# Reading a Sulfur Carrier's Tail: Antibody Swaps Step by Step

The target is the molybdopterin synthase sulfur carrier subunit from Hyphomicrobiales, a small protein whose C-terminal double glycine carries sulfur for molybdenum cofactor synthesis. The binder is an antibody Fv, a heavy-chain and a light-chain variable domain.

Target sequence: MKIIFFAKIREIIGKEEENIAFPENVRTVNDMLSFLKEYNKIYYNVFENYDFLIACDEELVDMDYNISKTKEIAIFPPVTGG

Starting binder, heavy chain then light chain: VH: QVQLVESGGGLVQPGGSLRLSCAASGFSISDYLMSWVRQAPGKGLEWVSAIAGKDGDTYYADSVKGRFTISRDNSKNTLYLQMNSLRAEDTAVYYCARGTADPRYAFTMDVWGQGTLVTVSS VL: QSALTQPASVSGSPGQSITISCTGTSSDGGGLLTPSWYQQHPGKAPKLMIYGGSNRASGVSNRFSGSKSGNTASLTISGLQAGDEADYYCSSFDLSIMGTVFGTGTKVEIK

In silico complex, binder last:
């Protein structure tokens, strides 16, 4: 699974992309976020304290979206939040 | 009535500068992503720049980076575009546009001004 | 940044249906994310018709519908009327610049 970070999210994480082989029990976006939070303290900080949006293979998705067939995930900030 | 009105277009020589203004009414520009979009005569639309958020984060097309500066004065409800080092290819009608209120579609533009013409010619 | 690819023109008869295609270009993390469609009559500002691929903007006739499949978005206009004769632009969100990319534009002609 290729994960690409954009804009403020990229700056905070300090890298453009991450390549991870998720376990079979990581099936949704929410499962992936939980896995990443335990994987690295920087991911925990970002996903707990900053707003973000997720696109899977060029589709904007919600937290229950199934990622088992996803090739590429983009994580980026919402632009118009106060 | 939600409205955007651009002004400040005109004739300018290559290498010159020009400042565009966009007066907004019926909504607060601080609540939306605001963009400039241009259209060269007989050509298509080209996004130029945007400003959004409490901090006024700015975004630019590669064709204008380092030459154009987007800004806003929230107390005057007015968006600006400072254009420096102008070139012939900058000749266009410049539109002010408001992004949608939905953060998923902020870069989709649901309100447009009438446009102001900028001509860069000797 | 490259414009999205659209046909230069599409024509149809009054009452018929036409479809305009919009094909994304490769970029960092993006092809055709959250596509939108704008209508522009000569000498007028663009008007938002479709956003997020298939959502009609407020006040837009249900004769206009949008869809996306893979890297291609489509705008369908059914029941063509003289007032539909205009230029149509698609757009997408380009993550690499955090900005909008427009398509090349399509002129719709009514015969």
């Amino acid at each position: 699974m290729k994960i690409i970070f954009f804009a403020k999210i990229r700056e905070i994480i300090g890298k453009e992309e991450e390549n991870i082989a998720f376990p079979e029990n990581v099936r949704t976006v929410n499962d992936m976020l939980s896995f990443l939070k335990e994987y690295n303290k920087i991911y925990y900080n970002v996903f707990e304290n900053y707003d973000f949006l997720i696109a899977c293979d060029e589709e904007l998705v919600d937290m229950d979206y199934n990622i088992s067939k996803t090739k590429e995930i983009a994580i980026f900030p919402p632009v118009t939040g106060g | 009535q939600v409205q955007l009105v651009e002004s400040g277009g005109g004739l300018v020589q290559p290498g010159g500068s020009l400042r565009l203004s966009c007066a907004a009414s019926g909504f607060s520009i601080s609540d939306y992503l605001m963009s400039w979009v241009r259209q060269a005569p007989g050509k298509g639309l080209e996004w130029v720049s945007a400003i959004a958020g409490k901090d006024g984060d700015t975004y630019y097309a590669d064709s204008v980076k380092g030459r154009f500066t987007i800004s806003r004065d929230n107390s005057k409800n007015t968006l600006y575009l400072q254009m420096n080092s102008l070139r012939a290819e900058d000749t266009a009608v410049y539109y002010c546009a408001r992004g949608t209120a939905d953060p998923r579609y902020a870069f989709t533009m649901d309100v447009w001004g009438q446009g102001t013409l900028v001509t860069v010619s000797s | 940044q490259s414009a999205l690819t659209q046909p230069a023109s599409v024509s149809g008869s009054p009452g018929q249906s036409i479809t305009i295609s919009c094909t994304g270009t490769s970029s960092d993390g993006g092809g055709l994310l959250t596509p939108s469609w704008y209508q522009q009559h000569p000498g007028k500002a663009p008007k938002l018709m479709i956003y997020g691929g298939s959502n009609r903007a407020s006040g837009v006739s249900n004769r206009f519908s949008g869809s996306k499949s893979g890297n291609t978005a489509s705008l369908t206009i059914s029941g063509l009327q003289a007032g539909d004769e205009a230029d149509y632009y698609c757009s997408s969100f380009d993550l690499s610049i955090m900005g909008t990319v427009f398509g090349t534009g399509t002129k719709v002609e009514i015969k």

Residues are numbered sequentially along each chain, not by an antibody scheme. Everything below is computed: the structures are modelled, and each verdict reflects how favorably a model judged the interface, not a binding measurement.

The site has two characters. One part is the target's C-terminal stretch, P77 to G82, which is short on side chains and rich in exposed backbone. The other is a greasy patch around F6, A55, L60 and F76, bordered by the acidic E58 and E59. In the starting model, the heavy chain covered the tail: L33, A106 and F107 rested against V79, K54 against G82, and R104 reached L60. The light chain covered the patch: L95 sat on F6 and F76, F93 on F76, and L33 beside the two glutamates, where K68 formed a salt bridge with E59.

Each step below tries its swaps on the incumbent, the best design so far.

## Light-chain L33F/L95F

This step put phenylalanine at two light-chain positions, L33F in CDR-L1 and L95F in CDR-L3. Given L33F/L95F, the variant was expected to fall far short of the incumbent in binding the target, so the starting design stayed.

Leucine 33 had lain along the target's E58 and E59, and leucine 95 against F6 and F76. The model could not place either phenylalanine with confidence. Both new rings are larger than leucine, so crowding is a plausible cause, though the pair cannot be separated.

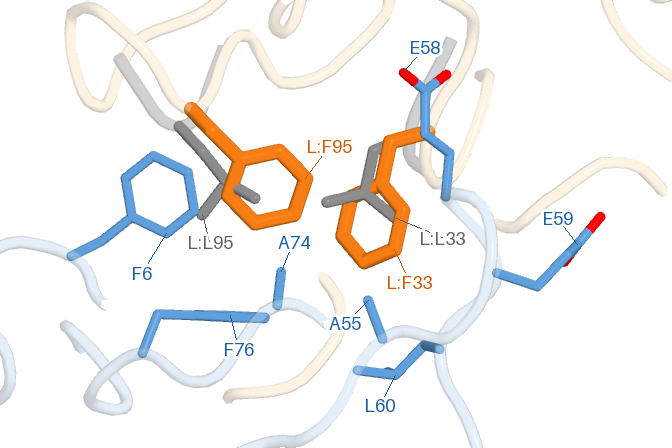
Close-up of light-chain L33F/L95F near the target's F6, E58, E59 and F76, with old side chains in gray, new ones in orange and target residues in blue. Each close-up shows one of several predicted models, with close polar atoms joined by dashes; the description keeps to bonds found in a majority of the models.

## Heavy-chain K54S/A101G/A106G

Three heavy-chain swaps came together: K54S in CDR-H2, and A101G and A106G in CDR-H3. With K54S/A101G/A106G in place, affinity for the target would probably increase, and the variant became the incumbent.

Lysine 54 had rested on the target's G82; serine 54 instead paired backbone to backbone with G81. Glycine 101 came close to T80, where the alanine had no steady contact, while glycine 106 kept only a light touch on V79. Smaller side chains may have let the loops sit closer to the tail, but no single swap can take the credit.

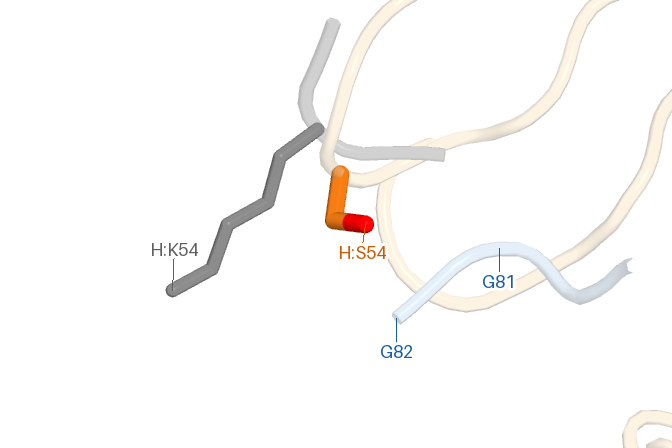
Close-up of heavy-chain K54S beside the target's G81 and G82.

## Heavy-chain G101A/P103K

Both swaps fell in CDR-H3: G101A restored an alanine, and P103K introduced a lysine. The predicted effect of G101A/P103K on binding was unfavorable, and the incumbent stayed.

Proline 103 had sat against the target's T80. Lysine 103 formed a salt bridge with D62, but the whole pose shifted. Heavy-chain R104 lost L60 and light-chain K68 lost its packing on E59, while heavy-chain D31 and G53 gained backbone pairings with G81 and V79. The new charge pair probably did not repay that disruption.

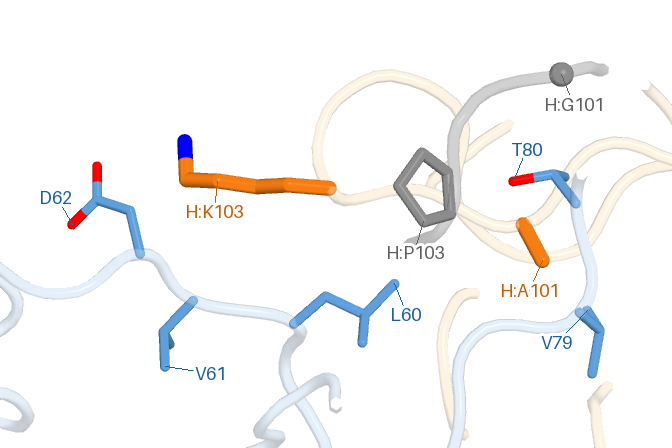
Close-up of heavy-chain G101A/P103K near the target's D62, V79 and T80, with the old binder laid onto the new pose.

## Heavy-chain L33A/P103I

This step combined L33A in CDR-H1 with P103I in CDR-H3. Given L33A/P103I, the variant was expected to surpass the incumbent in binding the target, and it took over that role.

Alanine 33 still met the target's V79 despite being smaller, and heavy-chain A52 now touched V79 too. Isoleucine 103 settled on P78, where the proline had leaned on T80. A greasy side chain facing a proline is a sensible match, and the trimmed residue 33 may have made room for A52.

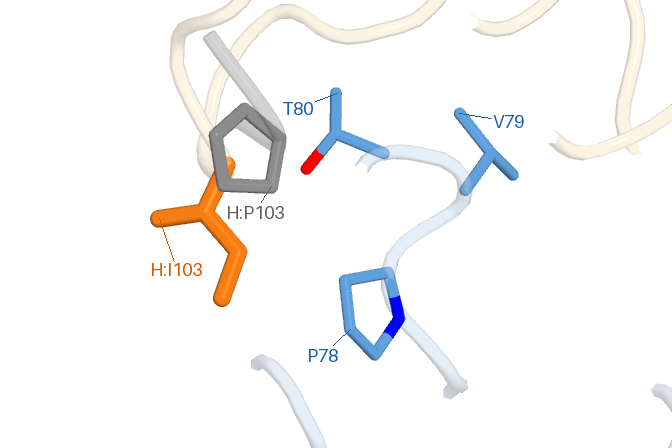
Close-up of heavy-chain P103I beside the target's P78, V79 and T80.

## Heavy-chain S54D/G106D

Two aspartates entered the heavy chain, S54D in CDR-H2 and G106D in CDR-H3. With S54D/G106D, affinity for the target would probably decrease sharply, so the incumbent was kept.

The contacts alone would not suggest this. Aspartate 54 rested on the target's G81, and the side chain of aspartate 106 hydrogen-bonded to the backbone of V79 and T80, which glycine 106 had only grazed. One possible reason is the cost of burying negative charge against a largely uncharged tail.

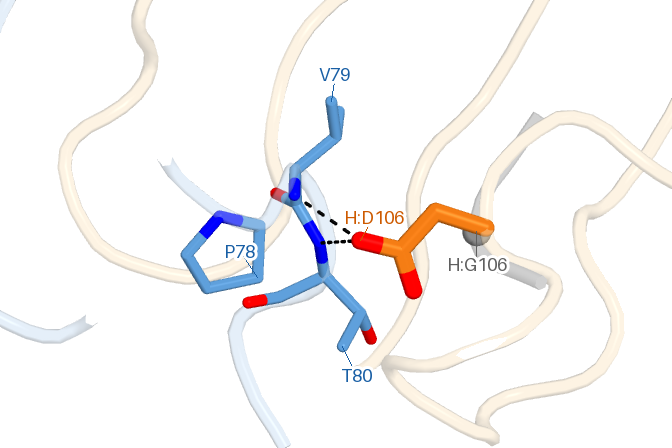
Close-up of heavy-chain G106D beside the target's P78, V79 and T80.

## Heavy-chain S30E/G101F

Here S30E changed CDR-H1 and G101F changed CDR-H3. The predicted effect of S30E/G101F on binding was strongly unfavorable, and the incumbent was unchanged.

Serine 30 had brushed the target's G81; glutamate 30 had no steady contact. Phenylalanine 101 covered L53 and T80, but heavy-chain I103 lost P78, R104 lost L60, and light-chain K68 lost its packing on E59. A large ring in place of glycine probably pushed its neighbors aside, and the new salt bridge from heavy-chain D57 to K8 did not make up for it.

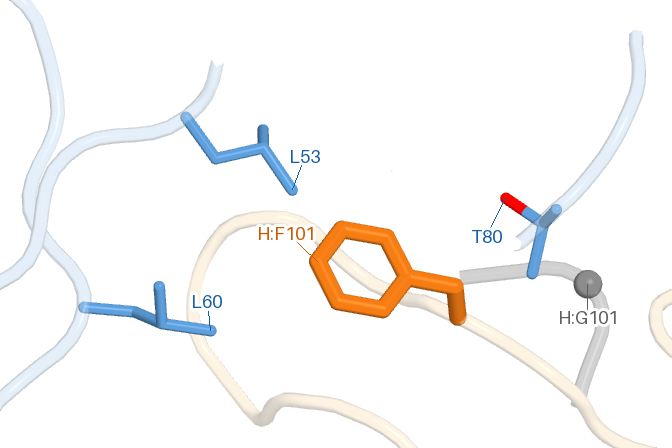
Close-up of heavy-chain G101F near the target's L53, L60 and T80, with the old binder laid onto the new pose.

## Heavy-chain R104Y with light-chain L32I

This step paired heavy-chain R104Y in CDR-H3 with light-chain L32I in CDR-L1. Given R104Y/L32I, the variant was expected to equal the incumbent in binding the target; with no clear gain, it was not carried forward.

Arginine 104 had lain on the target's L60, and tyrosine 104 covered both L60 and L53. Light-chain residue 32 stayed at the edge of E58 either way, while light-chain L33 lost L60. The gain and loss of greasy contact may roughly have cancelled.

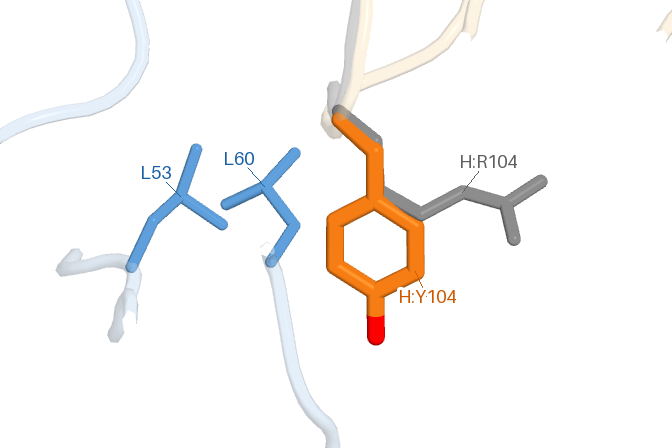
Close-up of heavy-chain R104Y beside the target's L53 and L60.

## Heavy-chain G53L/Y105L/F107M

Three heavy-chain swaps were made: G53L in CDR-H2, and Y105L and F107M in CDR-H3. With G53L/Y105L/F107M, affinity for the target would probably fall by a wide margin, so the incumbent held.

Glycine 53 had paired through its backbone with the target's V79. Leucine 53 lost that pairing and lay on G81 instead. Leucine 105 gave up a faint contact with L60, and methionine 107 still covered V79. The added bulk at 53 may have cost the backbone pairing, but the three swaps were not tested apart.

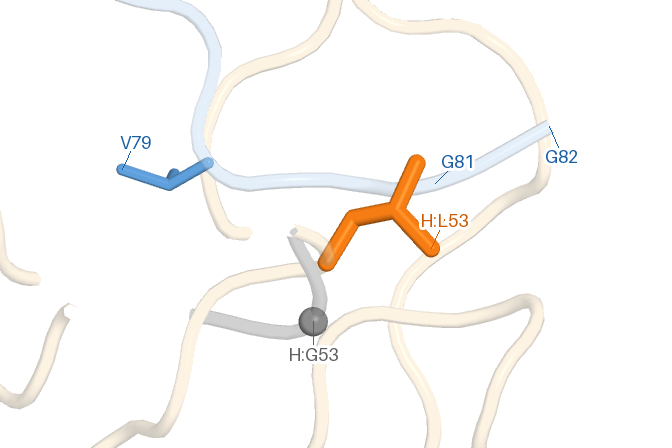
Close-up of heavy-chain G53L beside the target's V79, G81 and G82.

## Heavy-chain G106A/F107L with light-chain L33I

This step joined heavy-chain G106A and F107L, both in CDR-H3, with light-chain L33I in CDR-L1. The predicted effect of G106A/F107L/L33I on binding was unfavorable, and the incumbent remained.

Alanine 106 and leucine 107 both sat on the target's V79. Light-chain isoleucine 33, however, kept only E58, where leucine had also reached E59 and L60. Light-chain K68 lost its salt bridge with E59, and heavy-chain I103 lost P78. Isoleucine's different branching may suit this spot less well than leucine's.

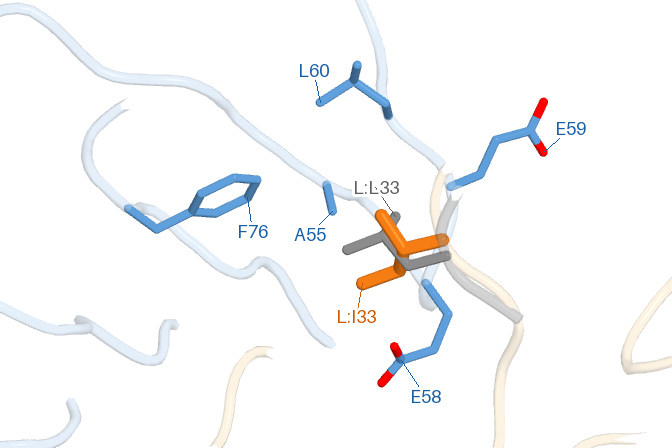
Close-up of light-chain L33I beside the target's A55, E58, E59, L60 and F76.

## Heavy-chain A52S/D57S

Both swaps placed serine in CDR-H2. Given A52S/D57S, the variant was expected to surpass the incumbent in binding the target, and it was carried forward.

Serine 52 kept the alanine's contact with the target's V79, while serine 57 gave up a faint approach to K8. The larger change came at the unaltered heavy-chain S54, whose side chain now hydrogen-bonded to the backbone of P78 while its own backbone paired with V79. Those new polar contacts are the likeliest source of the gain.

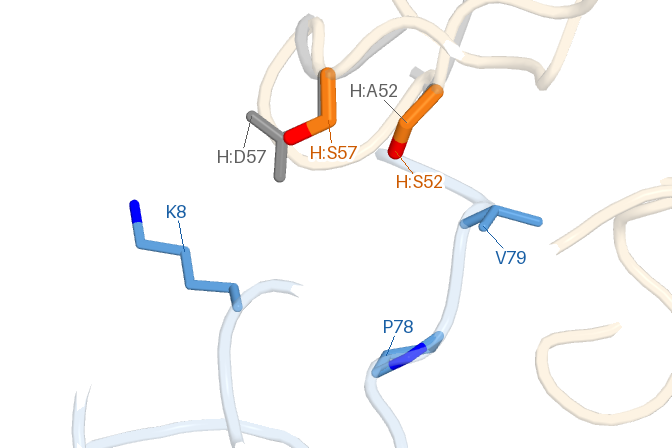
Close-up of heavy-chain A52S/D57S near the target's K8, P78 and V79.

## Heavy-chain D31N/S54F with light-chain L32K

The swaps were heavy-chain D31N in CDR-H1, heavy-chain S54F in CDR-H2 and light-chain L32K in CDR-L1. With D31N/S54F/L32K, affinity for the target would probably decrease, and the incumbent stayed in place.

Asparagine 31 kept the backbone pairing with the target's G81, and lysine 32 stayed at the edge of E58. Phenylalanine 54 spread over D51, P78, V79 and T80, but it could not replace serine's side-chain hydrogen bond to P78. Heavy-chain S52 and F107 also lost V79. The bulky ring may have displaced them.

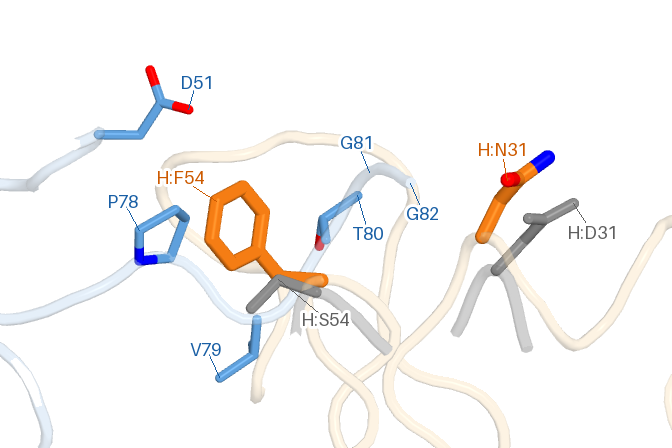
Close-up of heavy-chain D31N/S54F near the target's D51, P78, V79, T80 and G81.

## Light-chain L32I/F93L

This step changed only the light chain, with L32I in CDR-L1 and F93L in CDR-L3. The predicted effect of L32I/F93L on binding was favorable, and the variant became the incumbent.

Leucine 93 still rested on the target's F76, and isoleucine 32 still only skirted E58. Heavy-chain S54 even lost its backbone pairing with V79. The listed contacts do not explain the gain.

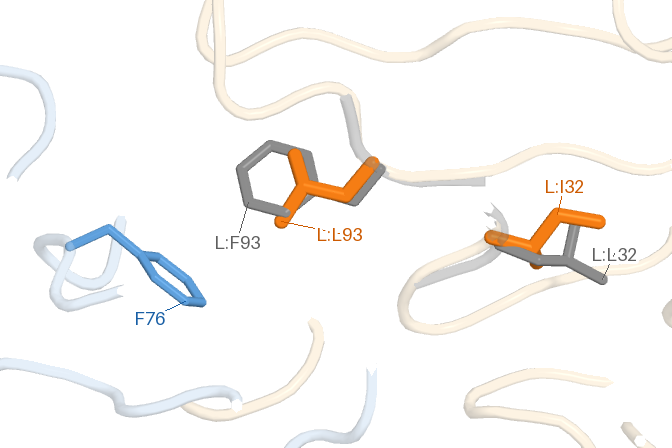
Close-up of light-chain L32I/F93L near the target's F76.

## Heavy-chain Y59W/D102N

Here Y59W changed CDR-H2 and D102N changed CDR-H3. Given Y59W/D102N, the variant was expected to fall short of the incumbent in binding the target, so it was set aside.

Tyrosine 59 had skimmed the target's A7, whereas tryptophan 59 lay on V79. Asparagine 102 stayed near T80, as the aspartate had. Meanwhile light-chain L33 lost A55 and L93 lost F76. The larger tryptophan may have favored the tail at the expense of the greasy patch.

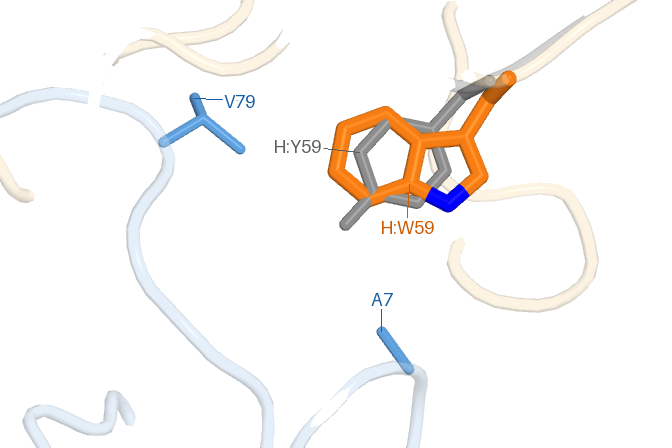
Close-up of heavy-chain Y59W beside the target's A7 and V79.

## Heavy-chain D31N/Y32S

Both swaps sat in CDR-H1. With D31N/Y32S, affinity for the target would probably stay put, and the incumbent was retained.

Asparagine 31 kept its backbone pairing with the target's G81, which does not depend on the side chain. Serine 32 stayed near V79 but left G81. Heavy-chain S54 exchanged its side-chain hydrogen bond to P78 for a backbone pairing with V79, a trade that fits the even result.

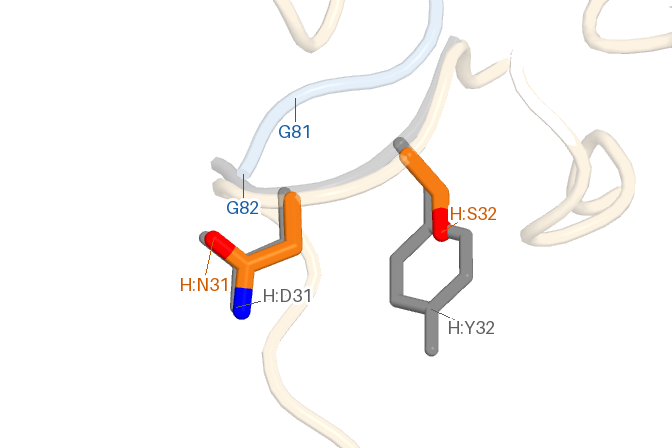
Close-up of heavy-chain D31N/Y32S near the target's G81 and G82.

## Heavy-chain A33L/S52D with light-chain I32L

This step combined heavy-chain A33L in CDR-H1, heavy-chain S52D in CDR-H2 and light-chain I32L in CDR-L1. The predicted effect of A33L/S52D/I32L on binding was strongly unfavorable, and the incumbent stood.

Leucine 33 still covered the target's V79 but lost alanine's backbone pairing with it. Aspartate 52 moved from V79 to T80, and light-chain residue 32 hardly changed. Heavy-chain D31, G53 and S54 all lost hydrogen bonds to the tail. Extra bulk and charge beneath it are a plausible cause.

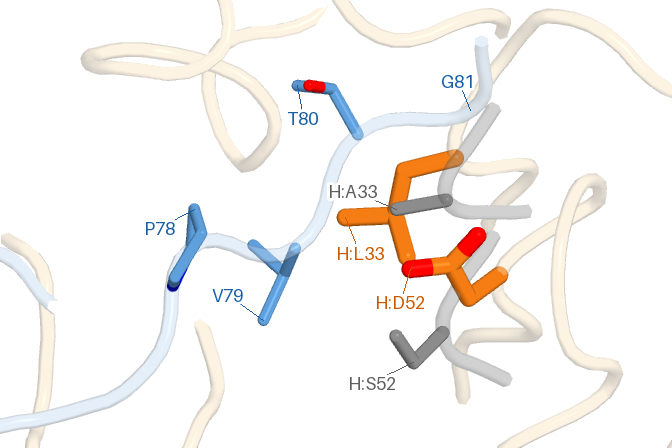
Close-up of heavy-chain A33L/S52D near the target's P78, V79, T80 and G81.

## The design that came out ahead

The best design was the one reached with light-chain L32I/F93L, and it was predicted to bind far better than the start.

Final binder, heavy chain then light chain: VH: QVQLVESGGGLVQPGGSLRLSCAASGFSISDYAMSWVRQAPGKGLEWVSAISGSDGSTYYADSVKGRFTISRDNSKNTLYLQMNSLRAEDTAVYYCARGTGDIRYGFTMDVWGQGTLVTVSS VL: QSALTQPASVSGSPGQSITISCTGTSSDGGGILTPSWYQQHPGKAPKLMIYGGSNRASGVSNRFSGSKSGNTASLTISGLQAGDEADYYCSSLDLSIMGTVFGTGTKVEIK

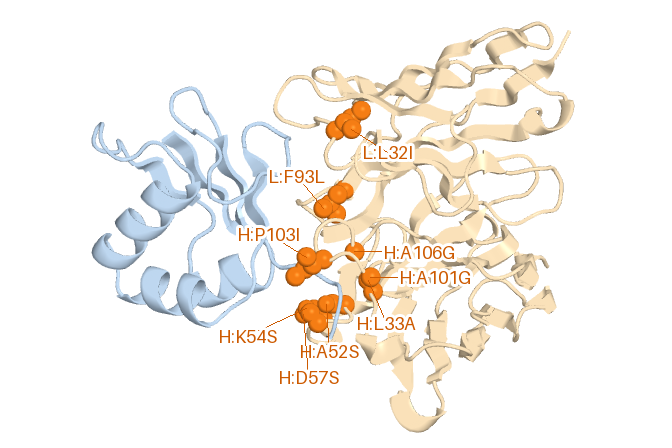
The whole final complex, with the target in pale blue, the binder in pale orange and the side chains that differ from the start as orange spheres.

## What this target wants from a binder

For the tail, the predictions favor small heavy-chain residues that let backbones meet. Alanine at 33, serine at 52 and 54, and glycine at 53, 101 and 106 all belong to the best design. Larger or acidic replacements at these positions came only in losing combinations, though partner swaps blur the blame. Isoleucine at 103 suits P78 better than lysine did, and phenylalanine at 107 is worth keeping over leucine or methionine, with the same caution.

For the greasy patch, the predictions favor leucine at light-chain 33, 93 and 95, facing A55, F6 and F76. Phenylalanine at 33 and 95 together did badly, and isoleucine at 33 was in a losing set. Light-chain K68 answers the acidic E59, and heavy-chain D55 pairs with K8; neither was varied, so keeping them is the cautious choice.

Some positions look tolerant or unresolved. Heavy-chain 104 accepted arginine or tyrosine in the one comparison made, and light-chain 32 made only slight contact whatever it carried. Above all, a new contact is not a gain in itself: several losing variants added a salt bridge or a broad aromatic contact while loosening the rest of the interface.